A binder for this site has to cover an oily patch while getting along with the charges around it. The target is a transcriptional regulatory protein from Bacillales, possibly just one domain of it. Its helices offer leucine, valine and aromatic side chains, with lysines among them and glutamates on a nearby loop.

Target sequence: MIIVGTVEDEPLVTKFHQKYVEMLEGFQWAGSATTLSEGKSLVTNTEMDVLLLDVYLEKENGLELLRHIRNLDIDVDVILVTSANDHETVRIGERLGVVDYLVKPFTFQRFHEAMFRYQRLVSDQPTLYSQHELDRRLHNSDYDLDGDLPKGITKETALRILHAFHHNNEWYTAAELSTMTNISHVSLRKYLRFFVEKKWLEKDLTYQPSGRPVQHYLLSSQGKQLLQT

Starting binder sequence: MNEEIKKEIYEFVREFVEELLDEVEDANKEELDEIKKAAKPFARELEKVIEEYGFDPSSNDISIALWMIQLLLDEIDRKKEQ

Here is the predicted structure of the unmutated complex.
Amino acid sequence: MIIVGTVEDEPLVTKFHQKYVEMLEGFQWAGSATTLSEGKSLVTNTEMDVLLLDVYLEKENGLELLRHIRNLDIDVDVILVTSANDHETVRIGERLGVVDYLVKPFTFQRFHEAMFRYQRLVSDQPTLYSQHELDRRLHNSDYDLDGDLPKGITKETALRILHAFHHNNEWYTAAELSTMTNISHVSLRKYLRFFVEKKWLEKDLTYQPSGRPVQHYLLSSQGKQLLQT
Amino acid sequence: MNEEIKKEIYEFVREFVEELLDEVEDANKEELDEIKKAAKPFARELEKVIEEYGFDPSSNDISIALWMIQLLLDEIDRKKEQ
Repeated sequence: MIIVGTVEDEPLVTKFHQKYVEMLEGFQWAGSATTLSEGKSLVTNTEMDVLLLDVYLEKENGLELLRHIRNLDIDVDVILVTSANDHETVRIGERLGVVDYLVKPFTFQRFHEAMFRYQRLVSDQPTLYSQHELDRRLHNSDYDLDGDLPKGITKETALRILHAFHHNNEWYTAAELSTMTNISHVSLRKYLRFFVEKKWLEKDLTYQPSGRPVQHYLLSSQGKQLLQT
Repeated sequence: MNEEIKKEIYEFVREFVEELLDEVEDANKEELDEIKKAAKPFARELEKVIEEYGFDPSSNDISIALWMIQLLLDEIDRKKEQ
């Protein structure tokens, strides 16, 4: 079940979007917001998998919410709703790791196509468990990269990210790590979440001069042991 | 002045679409045809007014107004195909 939220300042358009979500098998409506402030509250307080985010809110820029989500590493995918001629917004969205775009105006067919593409993206499954994977689960090791990897995570990419820390022993943002590794923000966030869960990375929150919070990551002692000196 | 007219168009369209959408929710095919007969001339007159004033269709209020009409017409067609 994919849980969908929206940020859109026109309530009548939201009414159509809610109807569209409710018409699709495998999707559930999470709620909506009409302002950036409501949007921040929505993504923080409501469980959702994907947010449809209109860039053009009456007196606000929706990209600020996208930056907020990425700075806090909130675990939500974003589909930007934008205009056909907004090449700069598309470029920024790509750098901030949006998963898709919906160009206004759109109706049910275009909405369904976007949701179907997203459903396929998140439903992509690894092959069946090998005997090695099953044996690993029975023995359960938190320090082993060879066997206990979630969908969408590979050993090669995981090591590449972790080695970015090894040289300096310093704190990095997801944006800095993305630049250092040339891995997209979407892919990178999956790895960072996994590494924090395994306690291979530590995370800490800091605030930018603008007042916006940003997550920072550091290779933990457990993560250092994983990489071996 | 032109911004005031655009806002009035936007609000008029929203009220029109919202009223008809309530009727669409429980309409049978014959009722959907009647609703569409009311909505299509409205859409054409709106496009005509936008052109006559020289409004940019991509401007905020105008683009949303046009989108709400497109959403309504699409919903009518979708329900008729049931």

Nothing here is measured in a lab: the structures and outcomes are all computed predictions. Every mutation is in the binder, and each design is built on and compared with the baseline, the strongest design up to that point.

## Design 1: position 66

Q: Might the Leu66 to Phe variant be expected to bind the target more poorly?

A: No; it should bind better. Leu66, in helix 3, has no lasting contact with the target, and Phe only grazes the target's Pro105. Elsewhere, the binder's Phe55 settles against the target's Lys104 and Pro105. The binder's Tyr10 now leans on the target's Glu10, which loses its salt bridge to binder Arg14. The benefit may be indirect, with the larger ring helping to seat its neighbours. This becomes the baseline.

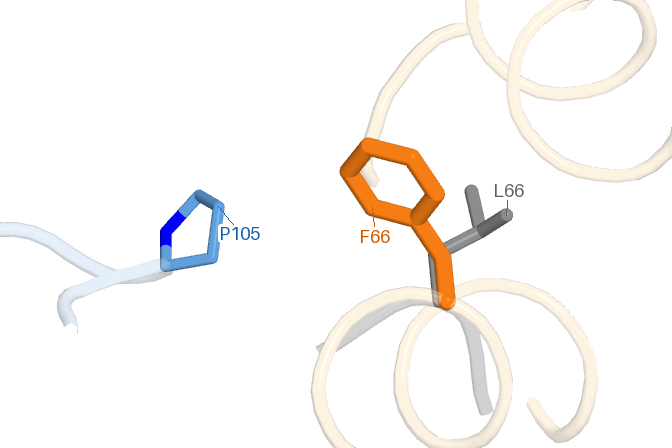
Leu66 to Phe beside the target's Pro105, with the old side chain gray, the new one orange and target residues blue. Throughout, dashed lines are the polar contacts of just the one model drawn; only those that persist from model to model count as bonds in the text.

## Design 2: positions 57, 66, 71 and 72

Q: Do Pro57 to Lys, Phe66 to Met, Leu71 to Lys and Leu72 to Trp leave predicted affinity intact?

A: No, it drops sharply, and no reliable complex emerges. In the baseline, loop residue Pro57 rests on the target's Tyr56 and Ser83, while Leu71, in helix 3, nestles among the target's Val13, Phe16, Tyr20 and Thr107. Putting a charge in that largely oily pocket is a plausible cause, though the mutations cannot be separated.

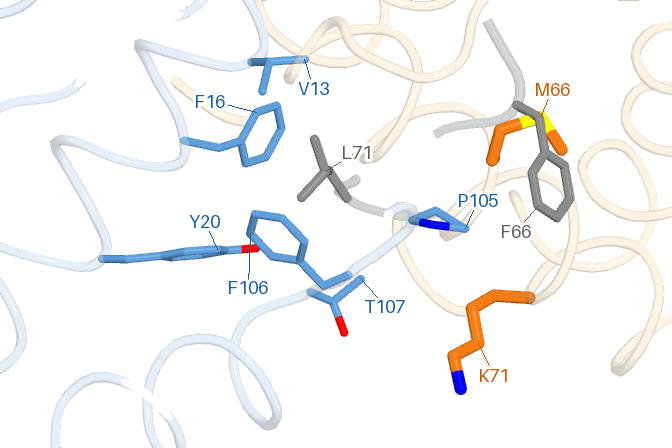
Leu71 to Lys and Phe66 to Met, overlaid on the baseline pose near the target's Val13, Phe16, Tyr20 and Pro105.

## Design 3: positions 18, 66, 70 and 72

Q: If Glu18 to Asn, Phe66 to Ile, Gln70 to Phe and Leu72 to Met were made, would modelled binding suffer?

A: Yes, badly. Phe70 gains contact with the target's Pro105, but Ile66 loses it, and the shorter Asn18 hardly reaches the target's Leu12. The binder's Phe55 leaves the target, and its Glu25 gives up a salt bridge to the target's Lys19. The losses may simply outweigh the gain.

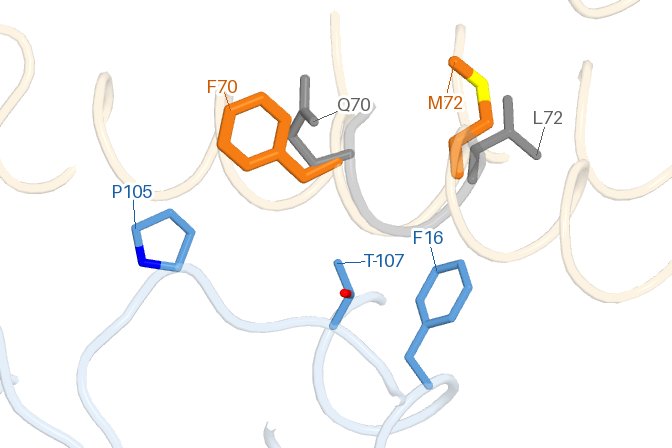
Gln70 to Phe and Leu72 to Met, with the target's Phe16, Pro105 and Thr107.

## Design 4: position 71

Q: How does Leu71 to Gln change predicted affinity?

A: It probably lowers it greatly, and the binder can no longer be placed with confidence. Gln is close to Leu in size, but brings a polar amide to the target's Val13, Phe16 and Tyr20. Burying an amide without good hydrogen-bond partners is costly, so this pocket likely needs a hydrophobic occupant.

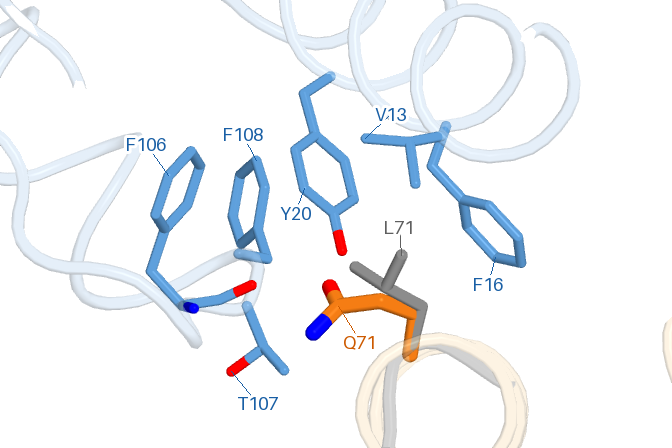
Leu71 to Gln, overlaid on the baseline pose among the target's Val13, Phe16, Tyr20 and Thr107.

## Design 5: position 78

Q: Assess whether Arg78 to Glu damages predicted binding.

A: It does; binding should be weaker. Arg78, late in helix 3, lies against the target's Met23 and Phe108, whereas Glu only brushes Phe108. Arginine's long chain may cover this hydrophobic edge better than a short acid can, though the charge reversal could also matter.

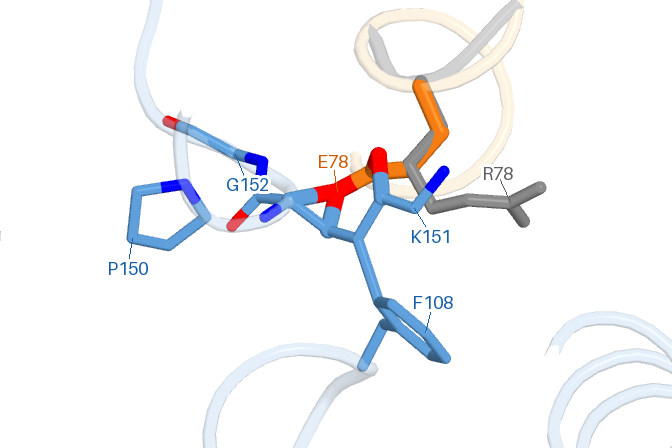
Arg78 to Glu near the target's Phe108, with the old binder overlaid on the new pose.

## Design 6: positions 14, 21, 57 and 71

Q: Might a variant with Arg14 to Phe, Leu21 to Val, Pro57 to Gln and Leu71 to Trp be expected to bind more poorly?

A: Yes, far poorer binding is expected, with no trustworthy pose. Trp71 is hydrophobic but may be too bulky for the leucine's pocket, and Val21 may fall short of the target's Phe16, which Leu21 covers. The blame cannot be assigned to any one mutation.

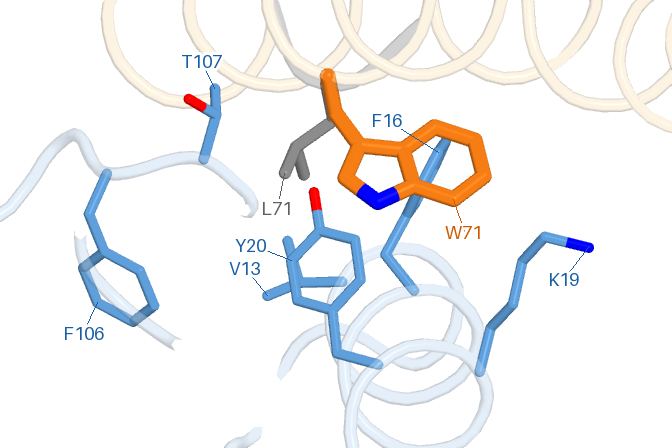
Leu71 to Trp, overlaid on the baseline pose near the target's Val13, Phe16, Lys19 and Tyr20.

## Design 7: position 72

Q: Does Leu72 to Met leave predicted affinity intact?

A: Yes, it is about the same. Both side chains just skim the target's Phe16 from helix 3, so this looks like a mild swap at the margin. The salt bridge from binder Arg14 to target Glu10 returns without evident benefit. The baseline keeps Leu72.

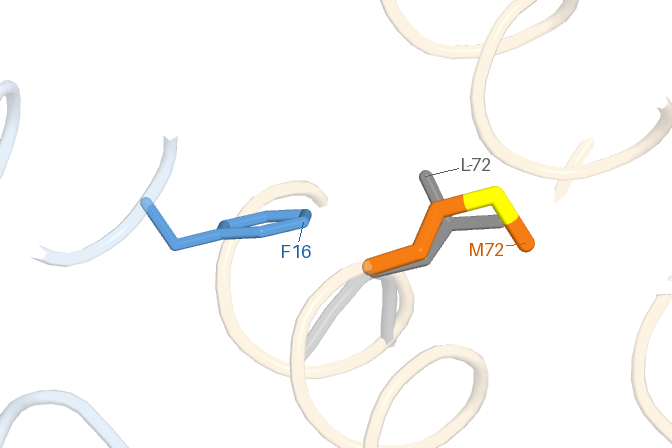
Leu72 to Met beside the target's Phe16.

## Design 8: position 74

Q: If Asp74 to Gly were made, would modelled binding suffer?

A: Yes, severely. From helix 3, Asp74 sits against the target's Thr107 and hydrogen-bonds to the backbone of its Phe108. Glycine does neither, and may loosen the helix too. The binder's Phe55 also loses its hold, and a new backbone hydrogen bond from binder Ser58 to target Lys104 apparently cannot compensate.

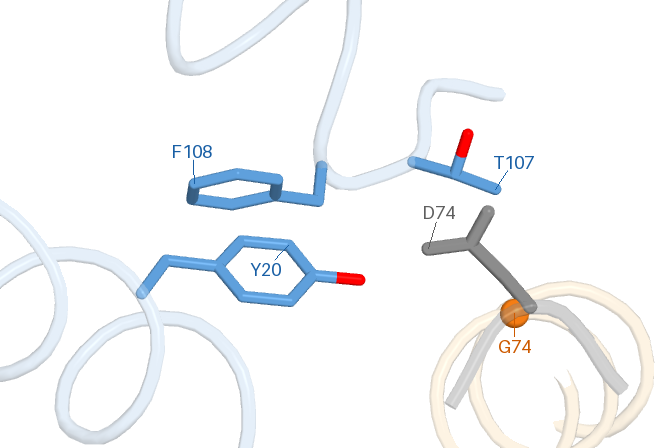
Asp74 to Gly, with the target's Tyr20, Thr107 and Phe108.

## Design 9: position 14

Q: How does Arg14 to Gln change predicted affinity?

A: It probably lowers it a great deal, leaving no dependable complex. In the baseline, this helix 1 arginine only grazes the target's Glu10 and Leu12, so the contacts do not explain so large an effect.

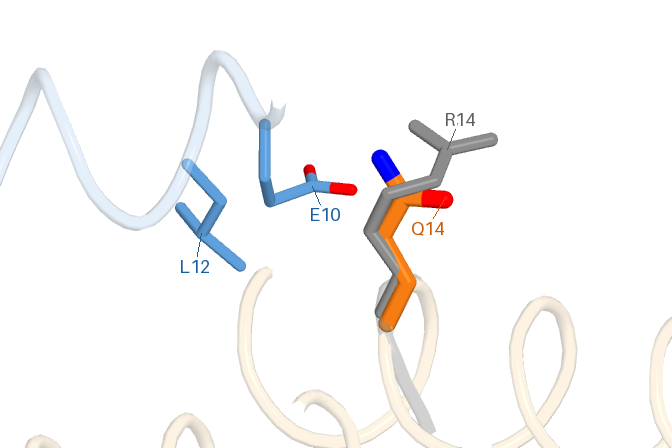
Arg14 to Gln, overlaid on the baseline pose by the target's Glu10 and Leu12.

## Design 10: position 14

Q: Assess whether Arg14 to Ala damages predicted binding.

A: It does; binding should suffer heavily. Ala keeps a faint contact with the target's Leu12 but none with its Glu10. The binder's Leu71 slips off the target's Val13, although binder Glu18 gains a salt bridge to target Lys15. Both Gln and Ala remove a positive charge, so attraction to Glu10 may matter even without a steady salt bridge.

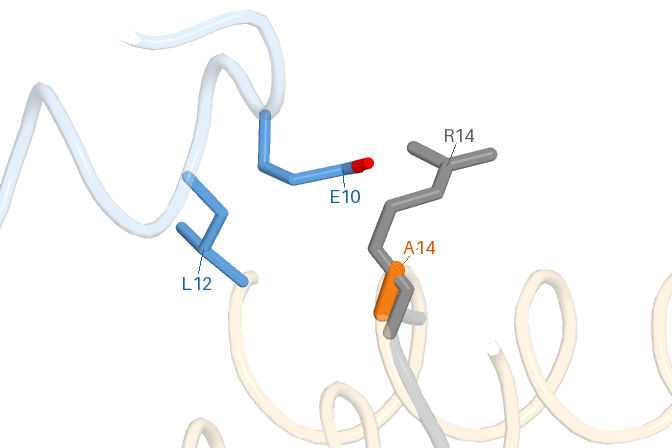
Arg14 to Ala, with the target's Glu10 and Leu12.

## Design 11: position 57

Q: Might the Pro57 to Tyr variant be expected to bind more poorly?

A: No; binding should be similar. Where Pro meets the target's Tyr56 and Ser83, Tyr lies against its Lys104 and Pro105, with a backbone hydrogen bond to Lys104. The binder's Phe55 loses that same patch, so one ring seems to stand in for another. Pro57 stays in the baseline.

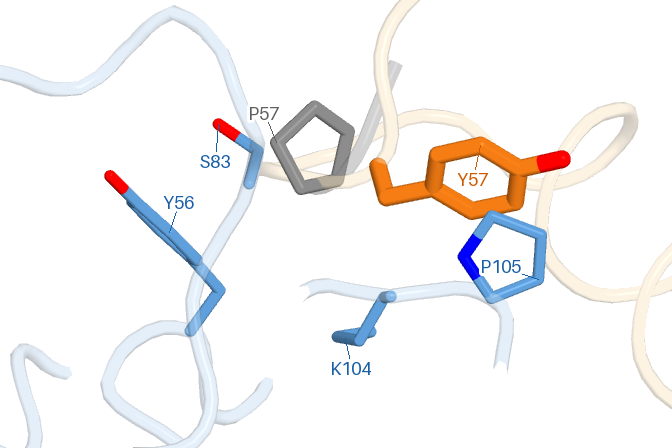
Pro57 to Tyr, with the target's Tyr56, Ser83, Lys104 and Pro105.

## Design 12: positions 10, 57, 71 and 78

Q: Do Tyr10 to His, Pro57 to Asp, Leu71 to Arg and Arg78 to His leave predicted affinity intact?

A: No, it falls steeply, and the pose becomes uncertain. Every replaced residue contacts the target, including Tyr10 in helix 1, which hydrogen-bonds to the target's Glu10. A charge in the Leu71 pocket is again a likely contributor, though it is not tested alone.

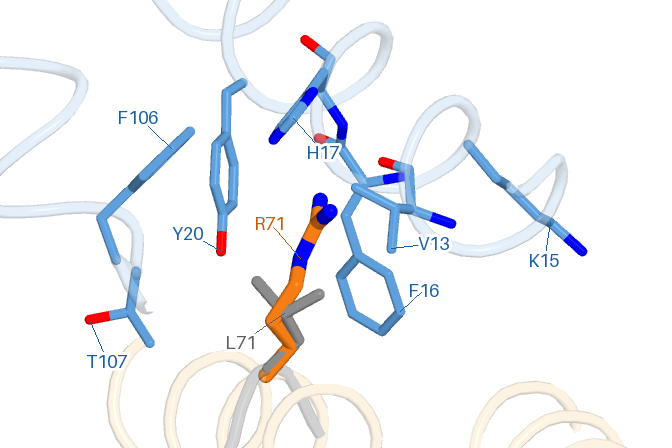
Leu71 to Arg, overlaid on the baseline pose near the target's Val13, Phe16, His17 and Tyr20.

## Design 13: positions 18, 21, 68 and 72

Q: If Glu18 to Leu, Leu21 to Phe, Met68 to Leu and Leu72 to Met were made, would modelled binding suffer?

A: No, it would actually improve. In helix 1, Leu18 keeps contact with the target's Leu12 and Phe21 with its Phe16, and both now reach its Lys15, whose hydrocarbon stem can suit oily neighbours. In helix 3, Leu68 stays on the target's Leu12 and trades its Glu10 for the nonpolar Val13.

Met72 still only skims the target's Phe16 and made little difference alone. Better hydrophobic coverage from the other mutations is the likely explanation, though none can take individual credit. All four enter the new baseline.

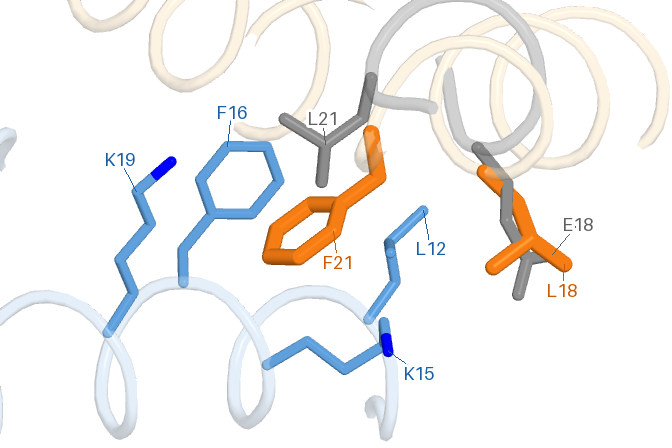
Leu21 to Phe and Glu18 to Leu by the target's Leu12, Lys15, Phe16 and Lys19, with the old binder overlaid on the new pose.

## Design 14: positions 25, 50, 55 and 74

Q: How do Glu25 to Asp, Ile50 to Val, Phe55 to Leu and Asp74 to Pro change predicted affinity?

A: They probably lower it drastically, and no convincing complex forms. Pro74 cannot make the aspartate's hydrogen bond and may kink helix 3. The shorter Asp25 could also miss the target's Lys19, and Leu55 offers no ring to its Lys104 and Pro105. Any of these might contribute.

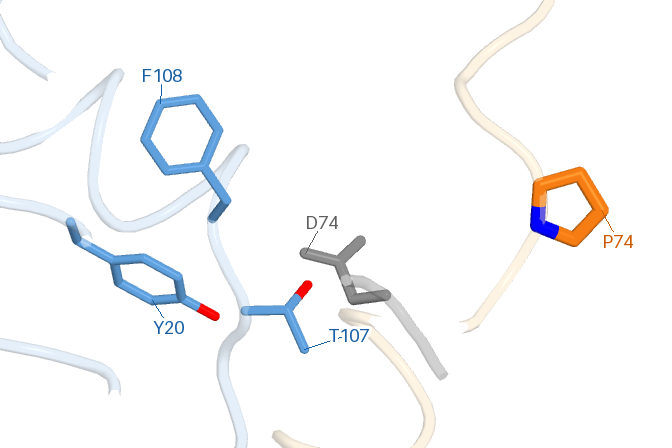
Asp74 to Pro, overlaid on the baseline pose near the target's Tyr20, Thr107 and Phe108.

## Design 15: positions 17, 68, 72 and 74

Q: Assess whether Val17 to Ile, Leu68 to Met, Met72 to Trp and Asp74 to Glu damage predicted binding.

A: They do; binding should be much weaker, with the placement in doubt. Ile17 and Trp72 add bulk around the target's Phe16, and Glu74 keeps the charge but may overshoot the backbone of the target's Phe108. Crowding is plausible, but no single cause is established.

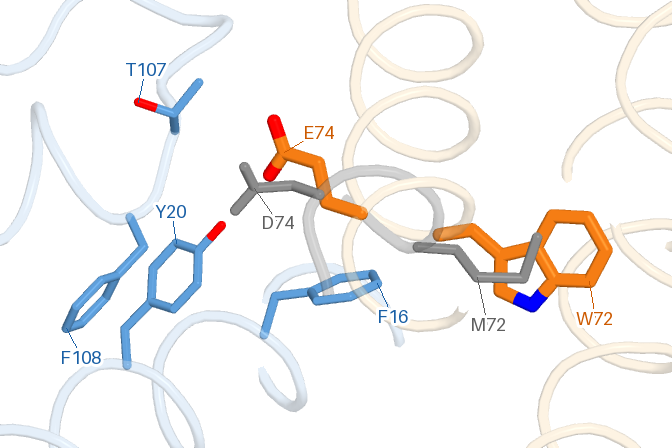
Asp74 to Glu and Met72 to Trp, with the target's Phe16, Tyr20, Thr107 and Phe108.

## Design 16: positions 21, 57, 68 and 71

Q: Might a variant with Phe21 to Trp, Pro57 to Lys, Leu68 to Met and Leu71 to Pro be expected to bind more poorly?

A: Yes, much poorer binding is expected, and no pose is credible. Pro71 would underfill the pocket and could distort helix 3, while Trp21 may crowd the target's Lys15 and Phe16. Their effects cannot be untangled from the other mutations.

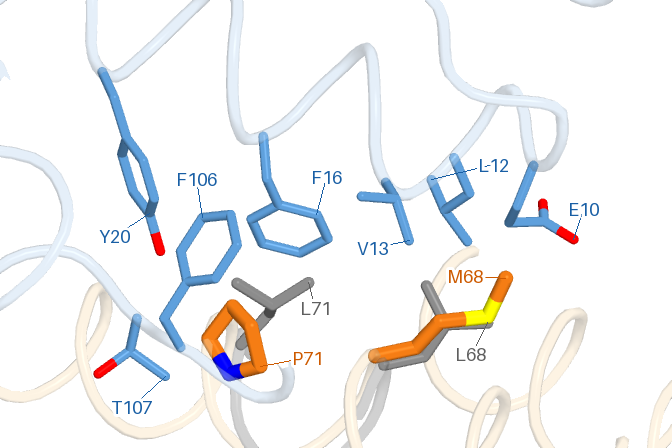
Leu71 to Pro and Leu68 to Met, overlaid on the baseline pose near the target's Leu12, Val13, Phe16 and Tyr20.

## What this target wants

The best design overall is design 13, with a confidently modelled interface and far better predicted binding than the start. It carries Glu18 to Leu, Leu21 to Phe, Leu66 to Phe, Met68 to Leu and Leu72 to Met.

Final binder sequence: MNEEIKKEIYEFVREFVLELFDEVEDANKEELDEIKKAAKPFARELEKVIEEYGFDPSSNDISIAFWLIQLMLDEIDRKKEQ

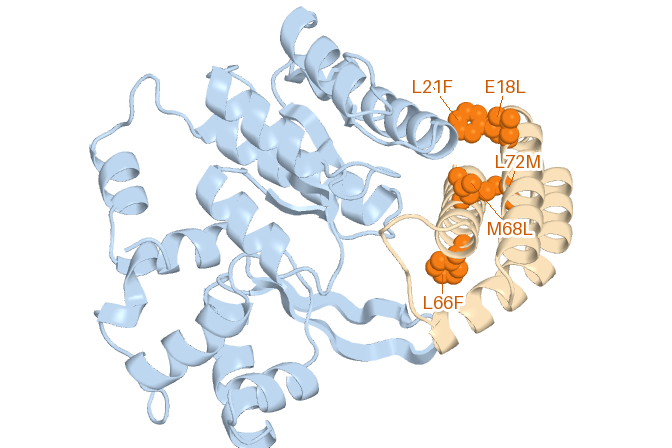
The final complex, with the target pale blue, the binder pale orange and the side chains that differ from the start as orange spheres.

The predictions favor a fitted hydrophobic face over the target's Leu12, Val13 and Phe16, formed by the binder's Val17, Leu18, Phe21, Leu68 and Leu71. The binder's Trp67, never mutated, spans the target's Val13, His17 and Lys104 to Phe106, and hydrogen-bonds to the Phe106 backbone. The models also favor Phe at binder position 66, and an aromatic ring at 55 or 57 covers the target's Lys104 and Pro105.

Around the rim, they favor Asp74 for the backbone of the target's Phe108, Arg14 near its Glu10, and Arg78 over Glu beside its Met23, even though that arginine ends up near the like-charged Lys19 of the target. The binder's Glu25 and Glu75 form salt bridges with that lysine, and its Tyr10 hydrogen-bonds to the target's Glu10, though none is tested alone.

The clearest things to avoid are a polar residue at binder position 71, removing the Asp74 side chain, and neutralizing Arg14. Charges, Trp or Pro at 71, and Pro or Glu at 74, also look unfavorable, but appear only alongside other mutations.